The target is the bacterial large ribosomal subunit protein uL24.

Target sequence: MKKTHVKTDDEVVVLAGADKGKRGKVIQVLRNEDRVIVEGIRVQKKHEKKSQLNPQGAIVEREGPIHISNVMLAEKYDAKHGGAEAPAEEAPAEEAVAENAEG

Starting antibody Fv, numbered sequentially along each chain: VH: QVQLVQSGAEVKKPGASVKVSCKASGDTFNSTNMHWVRQAPGQGLEWIGYINPYDGETFYNQKFKNRVTMTRDTSTSTAYMELSRLRSEDTAVYYCARAEPYYDDDDDRDVIWGQGTTLTVSS VL: DIQMTQSPSSLSASVGDRVTITCKASQSLYDEDQNYFNWYQQKPGKAPKLLIYAASNLTSGVPSRFSGSGSGTDFTLTISPVQAEDFATYYCYQANKLPLTFGAGTKLELK

The structures, like every gain, loss or lack of change in binding, are computed estimates rather than measurements.

## Design 1: L:Y36F

With L:Y36F (L: marks the light chain, H: the heavy, and target residues have no prefix), predicted binding is about the same. Phenylalanine lies against K50, S51 and Q52 as tyrosine does, so the hydroxyl seems dispensable. The starting antibody remains the parent, the best design so far.

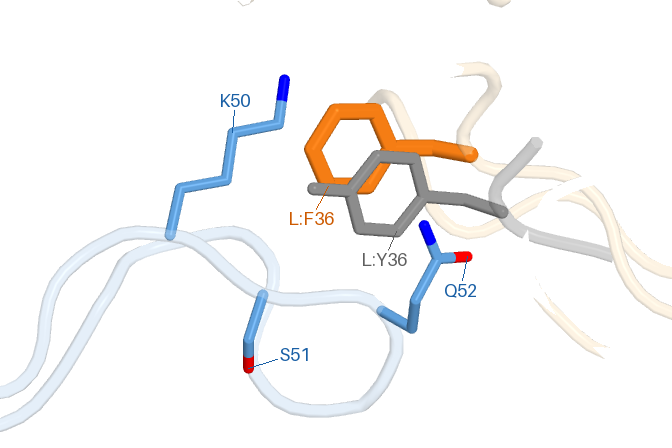
L:Y36F beside K50, S51 and Q52, with the old side chain gray, the new one orange and target residues blue. The close-ups each come from a single predicted structure, whose polar contacts are dashed; the discussion ignores those that don't recur across predictions.

## Design 2: H:Y102E

H:Y102E, in CDR-H3, is expected to bind about as well as the parent and is not kept. Either side chain only grazes R62, so the new negative charge apparently finds no useful partner.

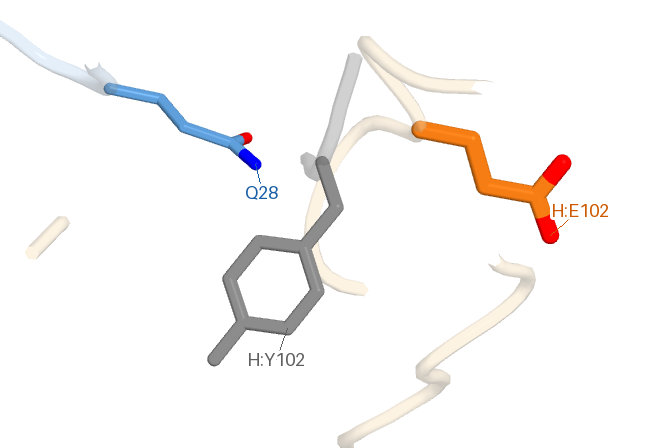
H:Y102E with target Q28.

## Design 3: H:Y103K and L:Y36D

Together, H:Y103K and L:Y36D are predicted to bind more weakly. In the parent, H:Y103 rests on I27, I37, R62 and E63, while L:Y36 covers K50 through Q52. Replacing these rings with charges probably sacrifices packing, but the variant cannot be placed reliably, and neither mutation can be blamed alone.

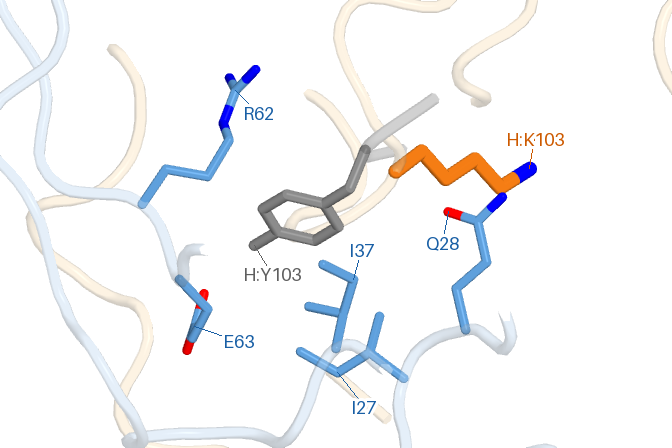
H:Y103K laid onto the parent's pose, with I27, Q28, I37, R62 and E63.

## Design 4: H:H35F

H:H35F, in CDR-H1, leaves predicted binding essentially unchanged. Histidine hydrogen-bonds to the backbone of L53, whereas phenylalanine packs against that leucine. The exchange appears even, and histidine stays.

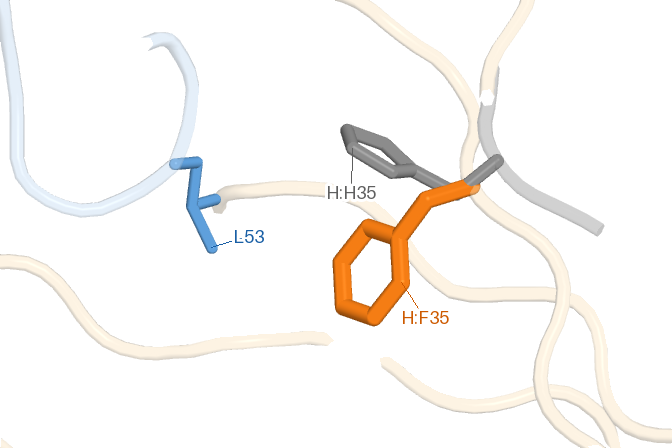
H:H35F beside target L53.

## Design 5: L:A54V

The CDR-L2 mutation L:A54V is also predicted to be neutral and is set aside. Alanine and valine both merely skim Q52, suggesting that the added bulk has little to pack against.

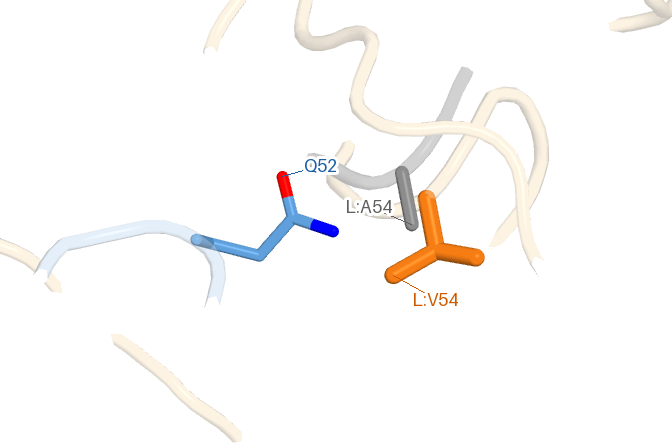
L:A54V with target Q52.

## Design 6: L:A95G

The L:A95G design is predicted to bind more tightly and becomes the parent. Alanine in CDR-L3 presses against Q52, while glycine only brushes the surrounding target loop. Elsewhere, H:T32 and H:H35 gain hydrogen bonds to N54 and H:N33 packs against it, although H:A99 loses its packing with L53. Removing the methyl group may let this loop settle differently between the chains.

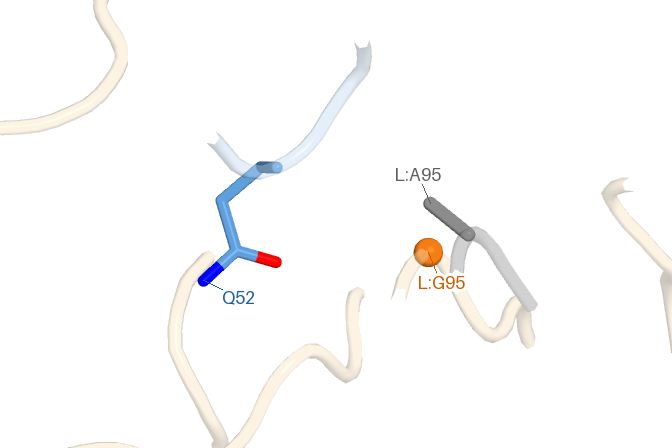
L:A95G beside target Q52.

## Design 7: H:N30T and H:S31Y

Combining H:N30T and H:S31Y in CDR-H1 is expected to give a weaker binder. The parent's residues pair backbone to backbone with E61, in a target strand. The new tyrosine reaches R62 and E63, but the pairing disappears and threonine makes little contact. The added side-chain contacts seem a poor substitute for main-chain hydrogen bonds.

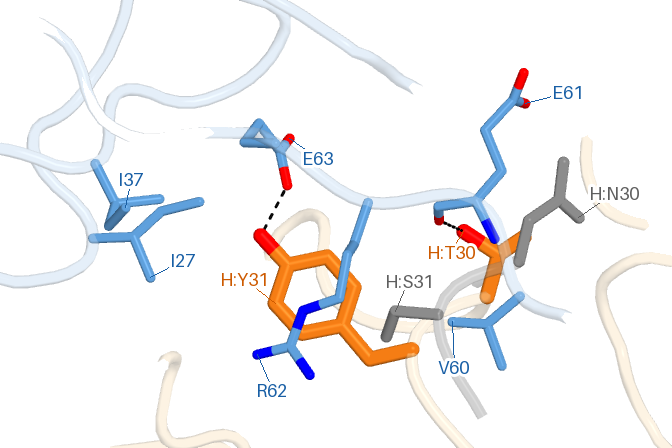
H:N30T and H:S31Y with I27, I37 and V60 through E63.

## Design 8: H:P101H and H:Y102S

With H:P101H and H:Y102S, the antibody is expected to be a stronger binder, and both are carried forward. Proline has no stable target contact, whereas histidine lies against R62. Serine gives up the backbone hydrogen bond from H:Y102 to R62, but the H:Y103 backbone gains one to Q28. The benefit could come from new packing, a freer CDR-H3 backbone or both.

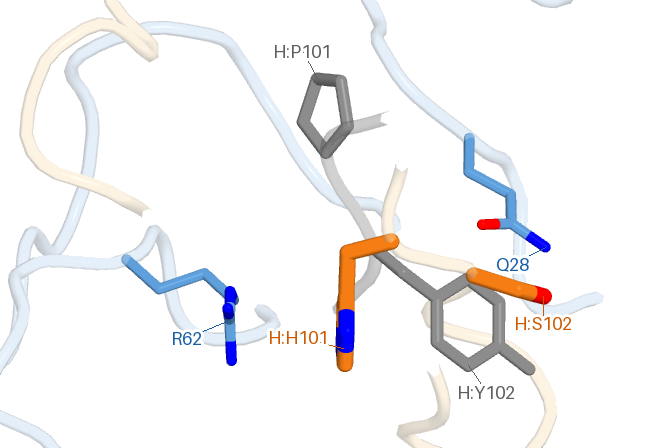
H:P101H and H:Y102S with Q28 and R62.

## Design 9: H:G26A and H:S31T

The pair H:G26A and H:S31T is predicted to bind more weakly than this new parent. Alanine loses glycine's glancing contact with E39, and threonine trades a backbone hydrogen bond to R62 for packing. Extra bulk at either position may disturb CDR-H1.

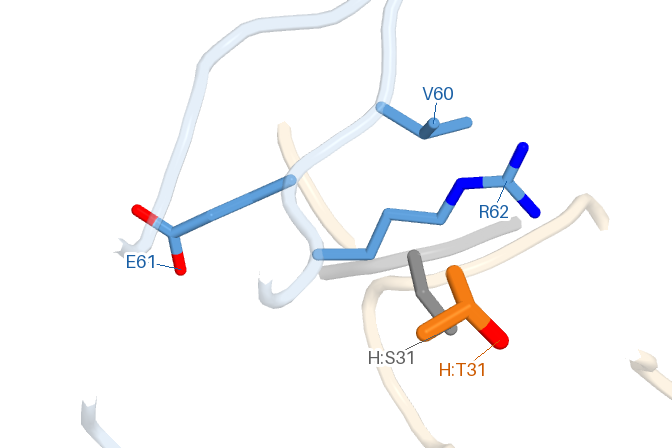
H:S31T beside V60, E61 and R62.

## Design 10: H:D27Y and H:N33L

A design carrying H:D27Y and H:N33L is predicted to bind more tightly and takes over as parent. Tyrosine keeps the backbone hydrogen bond to E39 while removing a negative charge near that glutamate. Leucine preserves packing with N54 but cannot make asparagine's hydrogen bond, and nearby H:T28 gains a bond to E63. Relief of charge repulsion is a plausible explanation, though neither mutation is tested alone.

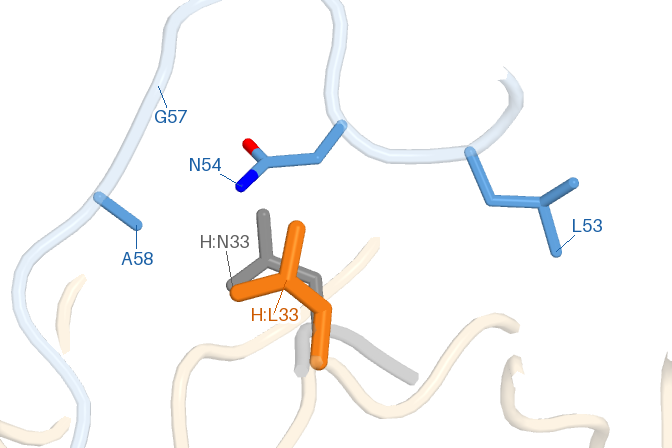
H:N33L among L53, N54, G57 and A58.

## Design 11: H:N30Y

H:N30Y is expected to make a weaker binder. Tyrosine retains backbone pairing and packing with E61, but exchanges asparagine's additional hydrogen bond to E61 for one to E63. The backbone bonds from H:Y27 to E39 and H:S31 to R62 also vanish, suggesting that the large ring shifts the loop.

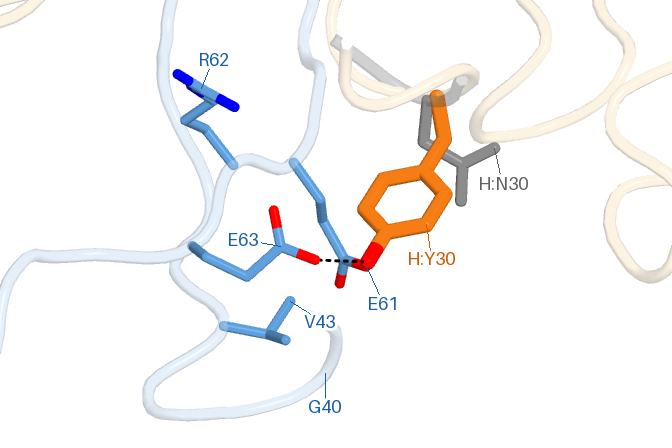
H:N30Y with G40, V43 and E61 through E63, the parent laid onto the new pose.

## Design 12: H:N30T and L:L98V

Weaker binding is predicted for H:N30T with L:L98V. This time threonine keeps the hydrogen bonds to E61, though it loses asparagine's packing there. In CDR-L3, the shorter valine still meets P55 but no longer reaches Q56. Either loss of close fit could account for the result.

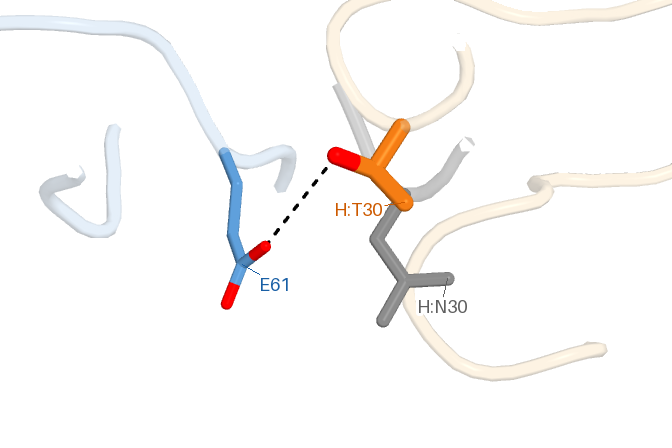
H:N30T beside target E61.

## Design 13: H:L33D

The H:L33D design is predicted to bind far more weakly. Leucine sits against N54, while the aspartate variant yields no dependable model of the complex. Since neutral asparagine and leucine are both accommodated here, the cost of burying a charge is a likely cause.

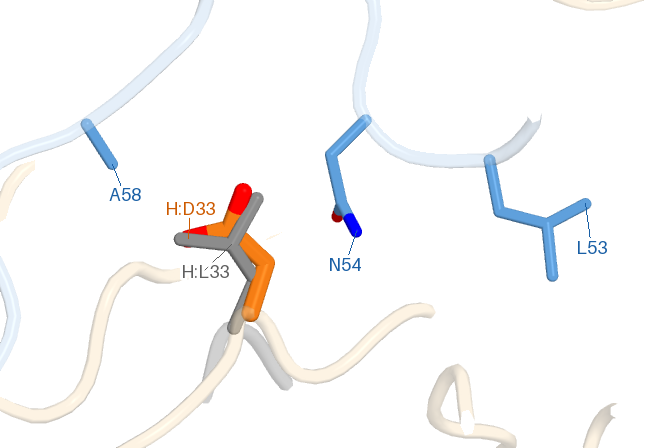
H:L33D with L53, N54 and A58.

## Design 14: H:T32S and H:H101K

H:T32S plus H:H101K is expected to produce a weaker binder. Histidine packs against and hydrogen-bonds to R62, whereas lysine leaves it and only grazes E48. Serine loses threonine's faint contacts with V60 and R62. A positive charge may be unwelcome beside arginine, although serine could also contribute.

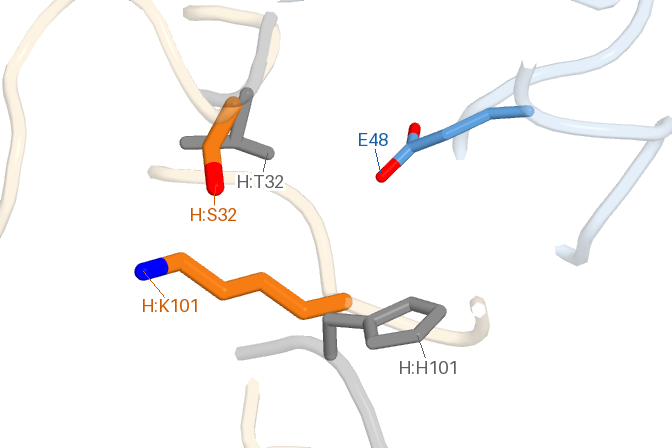
H:T32S and H:H101K with E48, the parent laid onto the new pose.

## Design 15: L:Y36S

With L:Y36S, the antibody is predicted to bind more weakly. Tyrosine spans K50, S51 and Q52, but serine reaches only Q52. Given the neutral result for phenylalanine, the aromatic ring appears to be what matters at this CDR-L1 position.

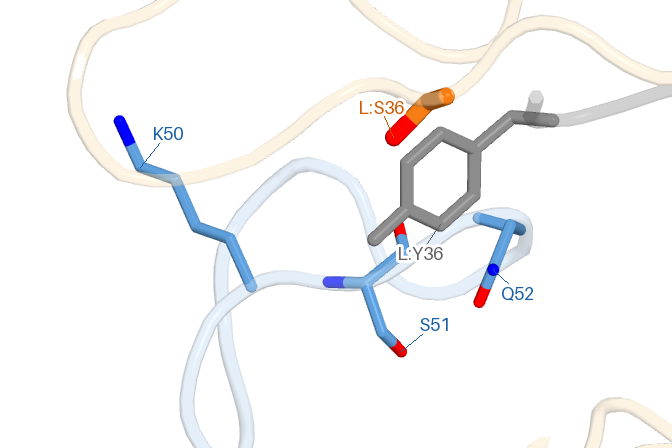
L:Y36S beside K50, S51 and Q52.

## Design 16: L:D31W

L:D31W, also in CDR-L1, is expected to be a weaker binder. Aspartate forms a salt bridge with K50, while tryptophan simply lies against it, and several heavy-chain contacts rearrange. A larger surface apparently does not make up for the complementary charge.

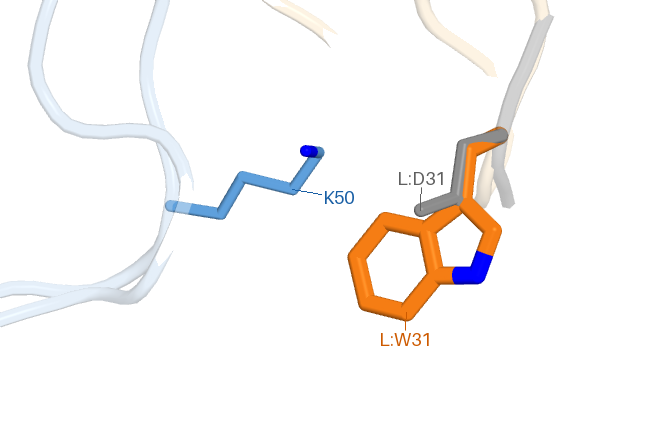
L:D31W with K50, the parent laid onto the new pose.

## Design 17: H:Y54Q and H:Y103M

The combination of H:Y54Q and H:Y103M is predicted to bind more weakly. In CDR-H2, glutamine keeps contact with V60 and E61 but loses I59. Methionine finds no lasting contact where H:Y103 covers Q28, L30, I37, R62 and E63. Broad rings probably suit these partly hydrophobic strand surfaces, though their contributions are not separated.

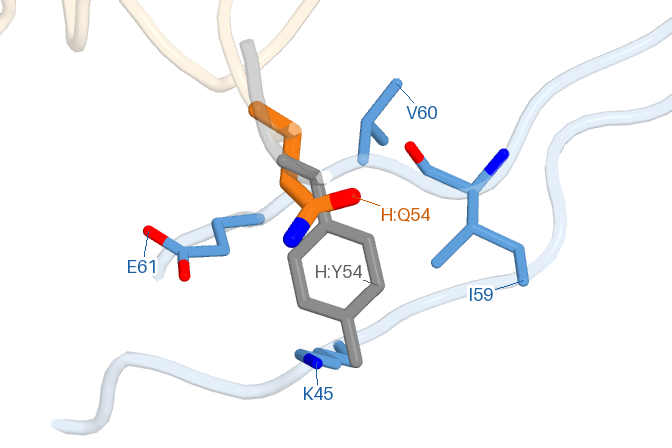
H:Y54Q with K45, I59, V60 and E61.

## What the predictions favor

Design 10 is the best overall. It carries L:A95G, H:P101H, H:Y102S, H:D27Y and H:N33L and is predicted to bind far more tightly than the starting antibody, with moderate confidence in the modelled interface.

Its sequence: VH: QVQLVQSGAEVKKPGASVKVSCKASGYTFNSTLMHWVRQAPGQGLEWIGYINPYDGETFYNQKFKNRVTMTRDTSTSTAYMELSRLRSEDTAVYYCARAEHSYDDDDDRDVIWGQGTTLTVSS VL: DIQMTQSPSSLSASVGDRVTITCKASQSLYDEDQNYFNWYQQKPGKAPKLLIYAASNLTSGVPSRFSGSGSGTDFTLTISPVQAEDFATYYCYQGNKLPLTFGAGTKLELK

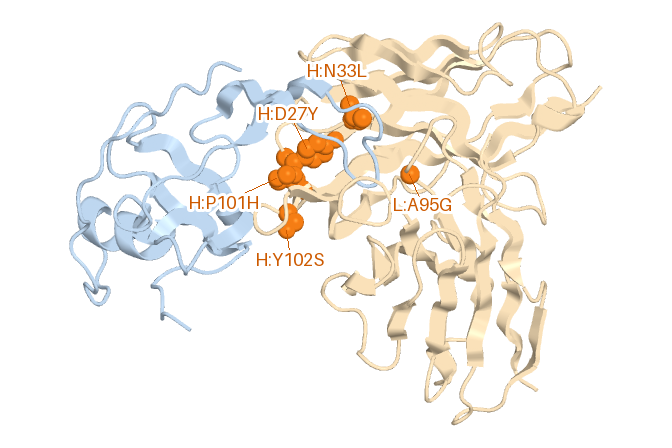
The whole complex, with the target pale blue, the antibody pale orange and side chains that differ from the start as orange spheres.

Along the target's strands, the predictions favor backbone pairing with E61 through compact H:N30 and H:S31. Evidence from paired mutations also supports aromatic rings at H:Y54 and H:Y103, histidine at H:H101 against R62, and an uncharged residue such as H:Y27 near E39.

Around the loop from K50 to Q56, they favor an acid at L:D31, a ring at L:Y36, glycine at L:G95 and a neutral side chain at H:L33. The changes to avoid are added bulk or branching where CDR-H1 pairs with the strand, removal of the packing rings or the K50 salt bridge, and above all a negative charge facing N54.